Q: The target is the CS1 type fimbrial major subunit from Candidatus Regiella insecticola.

Target sequence: MKNTMVKNKTLLASAILALTAFSSGAYAQTFSQDHTINLLARITPVVFEVKPTSDLESQYELTFNPAARTLGTVDVPFTHVNTTGKAINARLTGEAVLTDGKNNTIPLSIYYNGVEISHDSSSAVVDETTSATRGNANLKIQPVSLNQDTTPSGNYTGEVTVTFESDV

Starting binder: QKKKRKVEKTITNYPDGSVMVEIRYYLYDEDDDDDELEERARETYYYTPEGKLRRVEFFLYMPEKEEKQ

Backbone model:
Amino acid sequence: MKNTMVKNKTLLASAILALTAFSSGAYAQTFSQDHTINLLARITPVVFEVKPTSDLESQYELTFNPAARTLGTVDVPFTHVNTTGKAINARLTGEAVLTDGKNNTIPLSIYYNGVEISHDSSSAVVDETTSATRGNANLKIQPVSLNQDTTPSGNYTGEVTVTFESDV
Amino acid sequence: QKKKRKVEKTITNYPDGSVMVEIRYYLYDEDDDDDELEERARETYYYTPEGKLRRVEFFLYMPEKEEKQ
């Protein structure tokens, strides 16, 4: 009744490896072992987000080059995501123009992520396959024509309003 | 040059349970007392009654180009 415990320990380990034939005629002994697996499911909310990467500035200017008589552009960096996987659509709520308050205008072209935005219709500015991952893009504001050779001198101002929506 | 910023956040709750959040950006000059605060930018976020963001608007005021003498 001594030293059988060492054999039992060895037998226990060997029984897992040893599928070998035993005294019962080529019979493998099966052991079962319970395991606890801790599971976590995190259900995140649907996120649709389009915002500037920093606070909007109060001084966005299309810089005029007097020698070339050209206007520059404005680029505003944004971040976006749509975890629904649907596209992000954008449109203008009205025509984008600068005016001198008299009868002169400078029409503007507006782009997001390289896609032109109009007031006539909504455009997919971030595609379905791309929208599910957070990305960055610029809102670009530029004159339709960079050249201002025939534009009267003056102070030109205007308002640009861009609307973003999910397809969901 | 003493250009100052003011940022104002407004939350509007509608009867149907929808919510609008506005962030308004103003610019003013401390030594210029003849004008009110001028709104130069606005972010507007529209939430459904269920609290989901549905629509975002960004308003930008385009200031005049530099032509000062």
């Amino acid at each position: 009744m001594k030293n059988t415990m060492v054999k039992n320990k060895t037998l226990l380990a060997s029984a897992i490896l040893a599928l070998t034939a035993f005294s019962s005629g080529a019979y493998a002994q099966t052991f079962s072992q319970d395991h606890t697996i801790n599971l976590l499911a995190r259900i995140t909310p649907v996120v649709f987000e389009v915002k500037p990467t920093s606070d909007l500035e109060s001084q966005y200017e299309l810089t005029f080059n007097p020698a070339a008589r050209t206007l520059g552009t404005v680029d505003v960096p944004f971040t976006h995501v749509n975890t629904t996987g649907k596209a992000i659509n954008a449109r203008l709520t009205g025509e984008a123009v600068l005016t001198d308050g008299k009868n002169n205008t400078i029409p503007l072209s507006i782009y997001y992520n390289g896609v032109e935005i109009s007031h006539d219709s909504s455009s997919a500015v971030v595609d379905e396959t791309t929208s599910a991952t957070r990305g960055n893009a610029n809102l670009k504001i530029q004159p339709v024509s960079l050249n201002q050779d025939t534009t009267p001198s003056g102070n030109y101002t205007g308002e640009v309003t861009v609307t973003f929506e999910s397809d969901v | 040059q003493k250009k100052k910023r003011k940022v104002e956040k407004t939350i509007t709750n509608y009867p149907d349970g929808s919510v609008m959040v506005e962030i308004r950006y103003y610019l003013y000059d401390e030594d210029d007392d003849d004008d009110e605060l001028e709104e130069r930018a606005r972010e507007t976020y529209y939430y459904t009654p269920e609290g989901k963001l549905r629509r975002v608007e960004f308003f930008l005021y385009m200031p005049e180009k530099e032509e000062k003498q």

A: All structures and binding effects here are computed, not measured.

Q: Are the binder mutations L27S, Y45E and K65Q tolerated together without loss of affinity?

A: No, predicted affinity is lost. In the parent, L27 rests against target S58, while Y45 grazes target V50, K51 and P52, and K65 grazes target E61. The mutant cannot be placed reliably, so its contacts are unknown and no single mutation can be blamed.

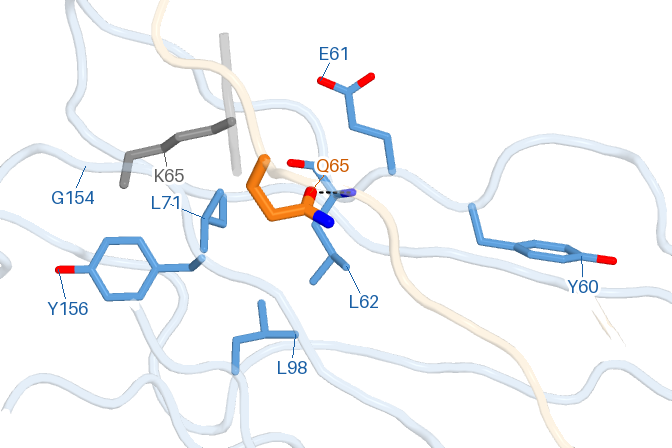
K65Q near target Y60, E61 and L62, with the old side chain gray, the new one orange and target residues blue. These views use one predicted model apiece and draw its polar contacts as dashes; the description keeps to bonds found in a majority of the models.

Q: Does F58H weaken binding?

A: Yes, it is predicted to. F58, on the binder's fourth strand, lies against target V50, K51, P52, F78 and F164 and pairs its backbone with target V162. No dependable pose emerges with histidine, whose smaller, polar ring probably suits this largely hydrophobic patch poorly.

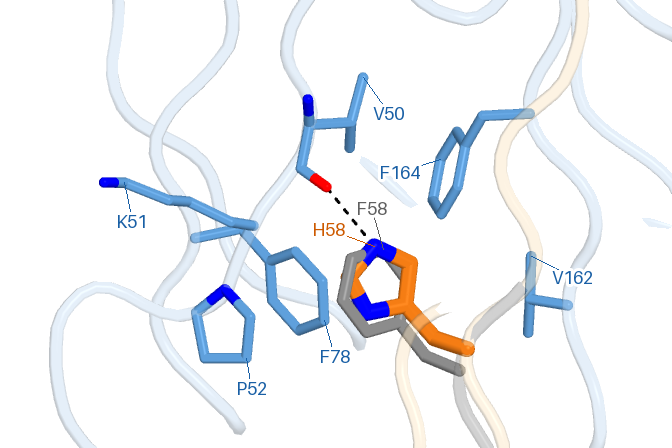
F58H among target V50, P52, F78 and F164.

Q: Is combining L53Q, R55F and L60A harmful or helpful?

A: Harmful, the prediction suggests. In the parent, loop residue L53 touches target F48, R55 forms a salt bridge with target E165, and L60 meets target L56 and Y60. The mutant's placement is uncertain. Losing the charge pair or either leucine's hydrophobic contact could be responsible.

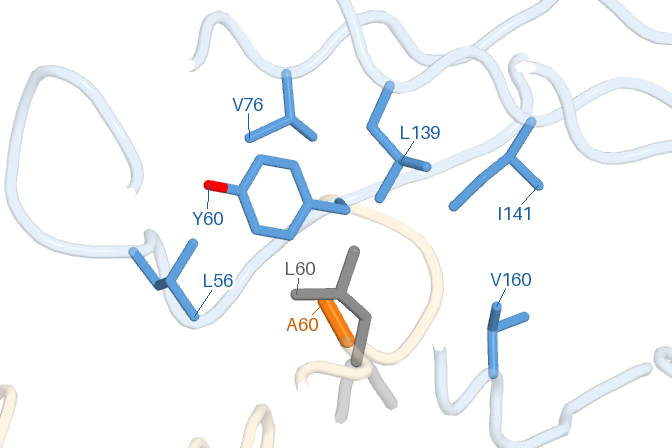
L60A, laid onto the parent's pose, near target L56, Y60 and V160.

Q: What is your best estimate of whether Y45I strengthens, weakens or preserves binding?

A: Weakens, by this estimate. Y45, on the third strand, only skims target V50, K51 and P52, yet the mutant has no trustworthy pose. Such light contact does not explain the loss.

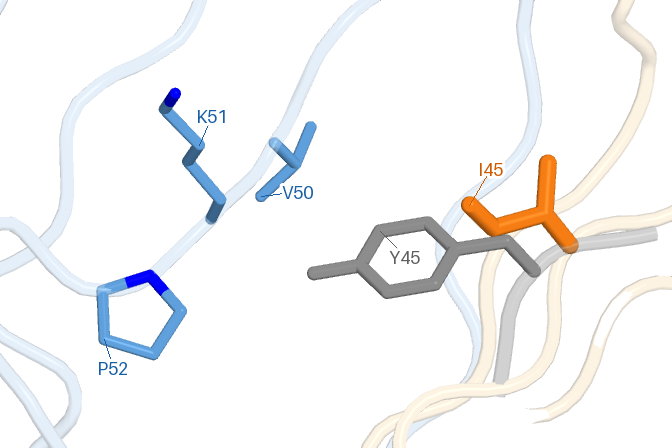
Y45I beside target V50, K51 and P52.

Q: Does the M62L mutant retain less affinity than the parent?

A: No, it is predicted to hold far more, and it becomes the parent. On the fourth strand, methionine touches target Y60, L62, V74, L98, I141 and G158. Leucine concentrates on target L98 and I141 and keeps the backbone hydrogen bond to target G158. Its branched, less flexible side chain may fit this hydrophobic pocket better.

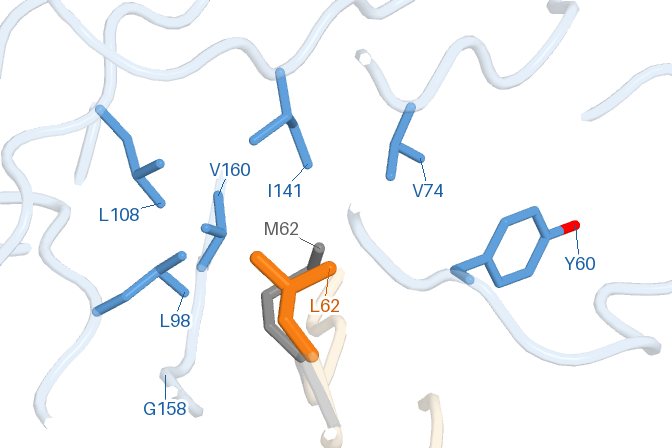
M62L, with the old binder laid onto the new pose, near target L98, I141 and G158.

Q: Would you classify L53R with L60M and L62W as affinity-enhancing, affinity-reducing or neutral?

A: Strongly affinity-reducing, as modelled. The parent's three leucines contact the target: L53 at F48, L60 at Y60, and L62 at L98 and I141. The mutant finds no convincing pose. Tryptophan may overfill the pocket, though arginine and methionine could contribute too.

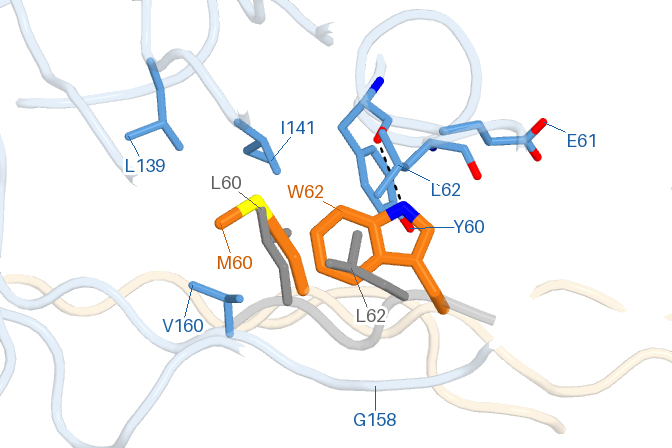
L62W and L60M near target Y60, L139 and I141.

Q: Is P63K tolerated without loss of affinity?

A: Yes, predicted affinity even improves, and the mutation is kept. Proline makes only glancing contact. As the pose shifts, K63 forms backbone hydrogen bonds with target Y60 and L62, hydrogen-bonds to target N155 and touches target T157. Proline lacks a backbone NH, so restoring one plausibly extends the strand pairing.

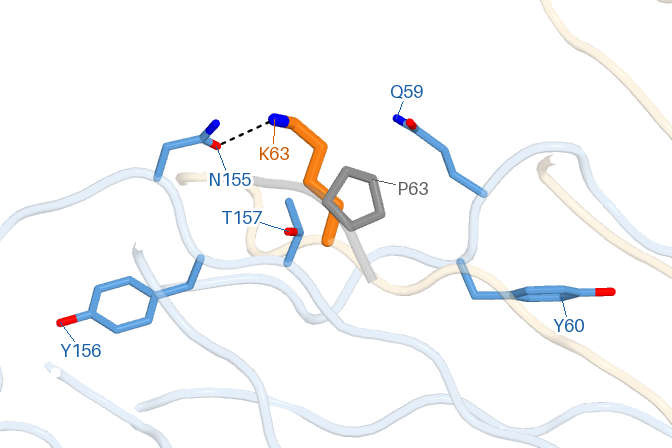
P63K near target Y60, N155 and T157.

Q: Does K9R weaken binding?

A: No, computed binding looks unaffected, so the parent stays. K9, on the first strand, has no stable contact in this comparison, and arginine keeps the charge while merely brushing target Q29, T30 and F31.

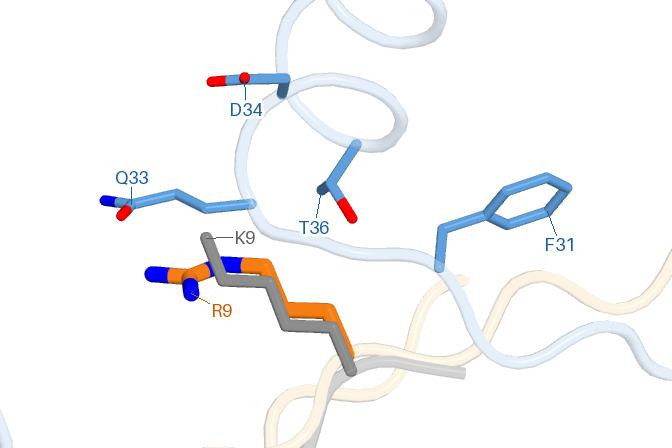
K9R near target F31, Q33 and T36.

Q: Is combining V56S, F59W and L60F harmful or helpful?

A: Helpful, according to the prediction, and all three fourth-strand mutations carry forward. S56 trades valine's packing against target V50 and F164 for a hydrogen bond to the V50 backbone, still pairing with F164. W59 keeps the contact with target E159 and adds a hydrogen bond, which phenylalanine's ring cannot donate. F60 retains target L56 and Y60 and also reaches V76 and L139, perhaps filling more hydrophobic space. Their individual shares are unknown.

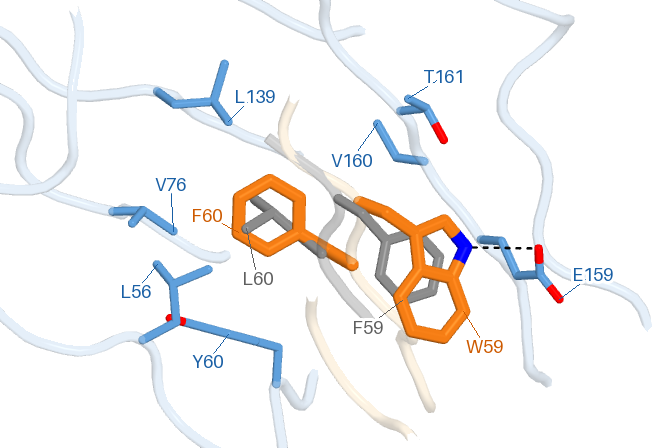
L60F and F59W near target V76, L139 and E159.

Q: By your best estimate, does K65E strengthen, weaken or preserve binding?

A: Preserves it, by this estimate, and K65 stays. Both residues touch target E61 and make backbone hydrogen bonds with target L62 and F64. Glutamate brings a like charge near E61 at no evident cost, suggesting that the backbone matters more here.

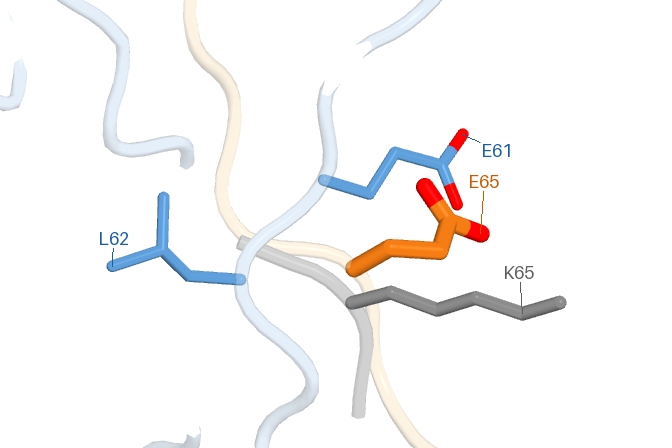
K65E beside target E61 and L62.

Q: Does the mutant with A41E, Y47W and E67R retain less affinity than the parent?

A: Yes, far less is predicted. Position 41, on the third strand, swaps contact with target L56 for packing and a hydrogen bond with target Y60. W47 touches target L40, where tyrosine had no regular partner. R67 rests on target F64 and P66 but loses glutamate's T63 contact and backbone bond to F64. Binder R5 and R40 also leave target S58. The new contacts apparently fail to compensate, though the culprit is unclear.

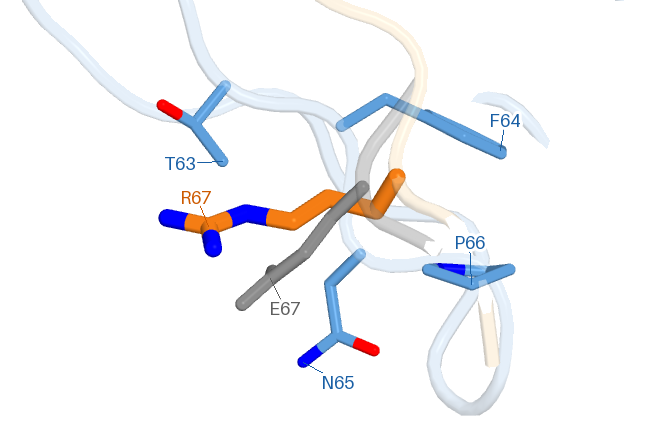
E67R near target T63, F64 and P66.

Q: How would you classify I23N with Y25K and D35Y: affinity-enhancing, affinity-reducing or neutral?

A: Neutral, as modelled, so none is kept. Positions 23 and 35 make no lasting contact before or after. On the second strand, K25 still touches target L56 but gives up tyrosine's contact with target D55 and its hydrogen bond to the L56 backbone, which seem dispensable here.

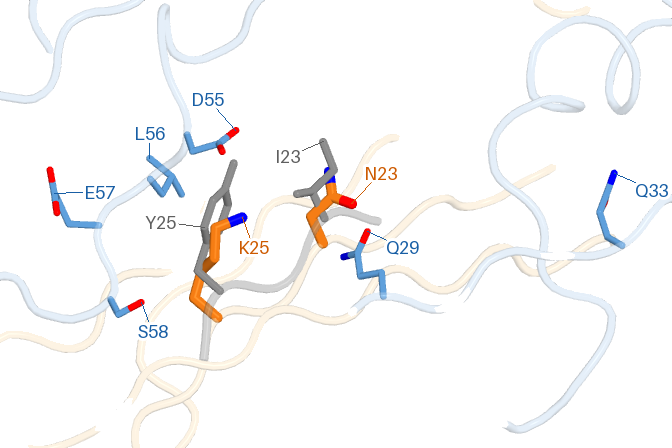
Y25K and I23N with target Q33, D55 and L56.

Q: Is E8F tolerated without loss of affinity?

A: Yes, with predicted affinity unchanged, and the parent stands. Neither residue at this first-strand position engages the target consistently, which probably explains why the chemistry matters little.

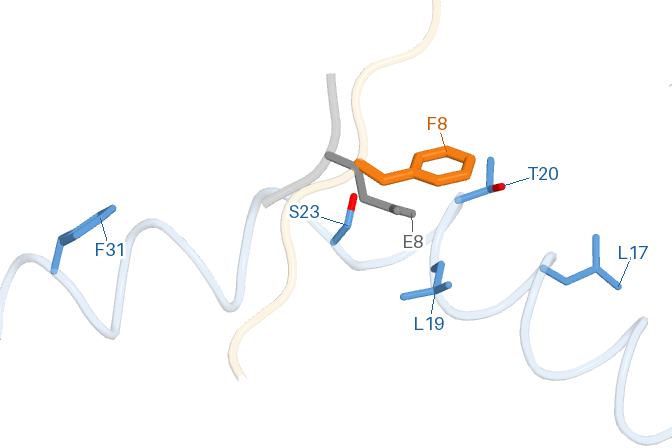
E8F with target L17, L19 and F31.

Q: Do L27E, Y61I and Q69R together weaken binding?

A: No, computed binding looks unaffected, and they are not adopted. Position 27 remains at the fringe of target S58, and position 69 loses a faint contact with target P66 and A67. I61 exchanges tyrosine's contact with target T157 for one with Q59 and a backbone bond to target Y60, possibly an even trade.

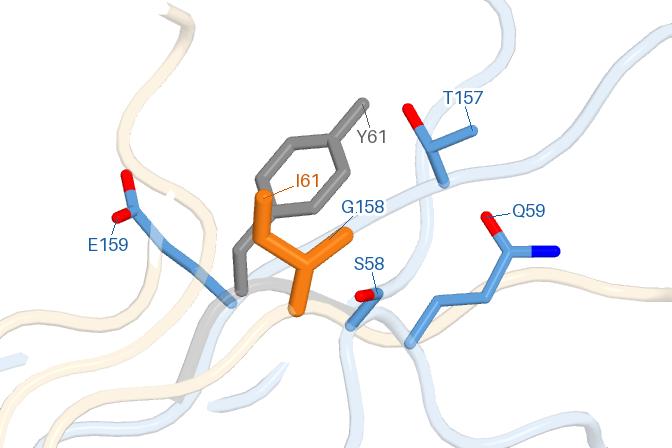
Y61I near target Q59 and T157.

Q: Is Q69H harmful or helpful?

A: Neither, the prediction suggests, so Q69 remains. This terminal glutamine brushes target P66 and A67, while histidine settles against P66. A contact at a presumably mobile chain end may be worth little.

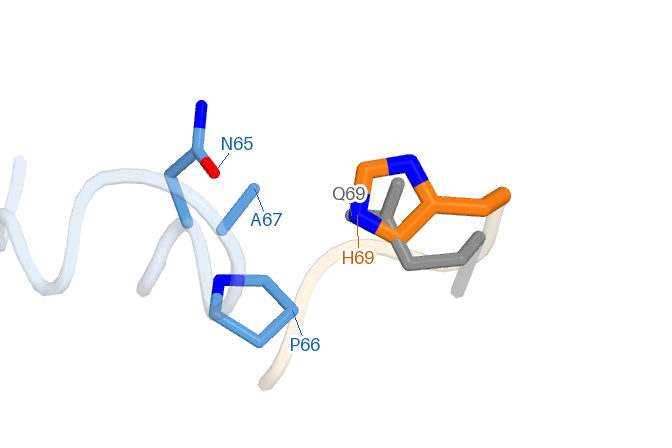
Q69H beside target P66 and A67.

Q: What is your estimate for E57A with E64A and Q69E: stronger, weaker or preserved binding?

A: Preserved, by this estimate, leaving the parent in place. A57 loses most of glutamate's contact with target T163, and E69 drifts from target P66 and A67. A64 gives up packing against target F64, L71 and Y156 but keeps its backbone bond to Y156, which may be what counts.

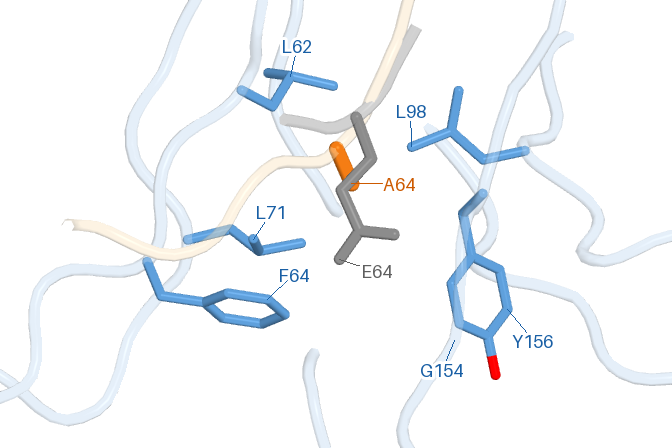
E64A near target F64, L71 and Y156.

Q: Does the E66P mutant retain less affinity than the parent?

A: No, it is predicted to retain about the same, and it is not kept. E66, at the end of the fourth strand, lies against target P66. With proline the pose shifts and the residue just grazes target F64. Glutamate makes no backbone bond to the target here, which may be why proline is tolerated.

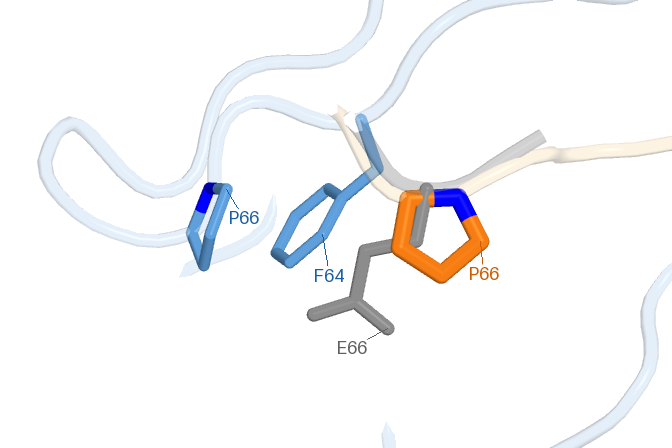
E66P near target F64 and P66.

Q: Would you classify V7K as affinity-enhancing, affinity-reducing or neutral?

A: Neutral, as modelled, so V7 stays. Valine, on the first strand, has no persistent contact, whereas lysine reaches target D55 and forms a salt bridge. Exposed charge pairs often gain little over contact with water, which may apply here.

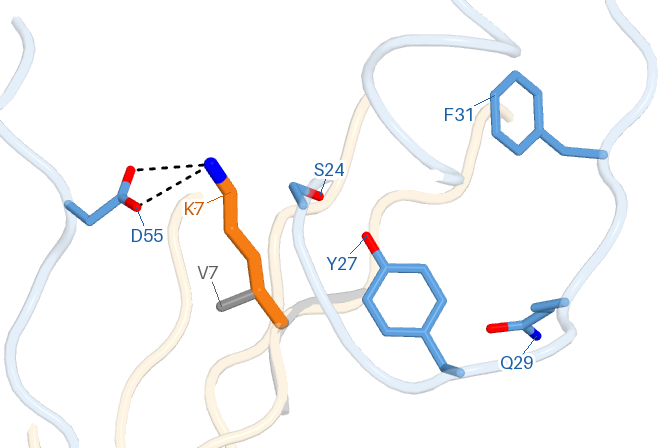
V7K with target F31 and D55.

Q: Which design is best overall?

A: The one carrying V56S, F59W, L60F, M62L and P63K. It is predicted to bind far better than the start, with a confidently modelled interface.

Final binder: QKKKRKVEKTITNYPDGSVMVEIRYYLYDEDDDDDELEERARETYYYTPEGKLRRSEFWFYLKEKEEKQ

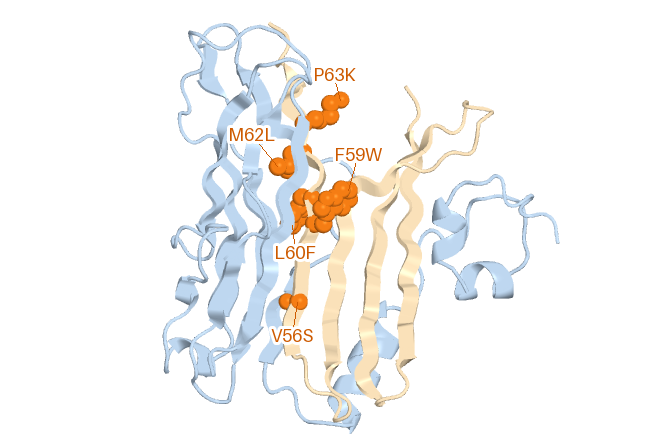
The final complex, with the target pale blue, the binder pale orange and side chains that differ from the start as orange spheres.

Q: What does this target want from a binder?

A: The predictions favor a long strand that pairs its backbone with the target on both sides. Binder positions 56, 58, 60, 62 and 64 bond to target F164, V162, V160, G158 and Y156, while 63, 65 and 67 bond along target Y60, L62 and F64.

Hydrophobic side chains appear to anchor that strand: phenylalanine at 58 against target V50, F78 and F164, and leucine at 62 against target L98 and I141. Phenylalanine at 60 is favored as a set with serine at 56 and tryptophan at 59, both of which add hydrogen bonds. Position 63 appears to need a free backbone NH, as lysine provides.

The predictions disfavor histidine at 58, proline at 63 and, in the starting design, isoleucine at 45. Tryptophan at 62, glutamate at 41, arginine at 67 and replacing L53 or R55 are suspect, but only from combined mutations. Changes at 7, 8, 9 and 69, even those adding a contact, leave predicted binding about the same.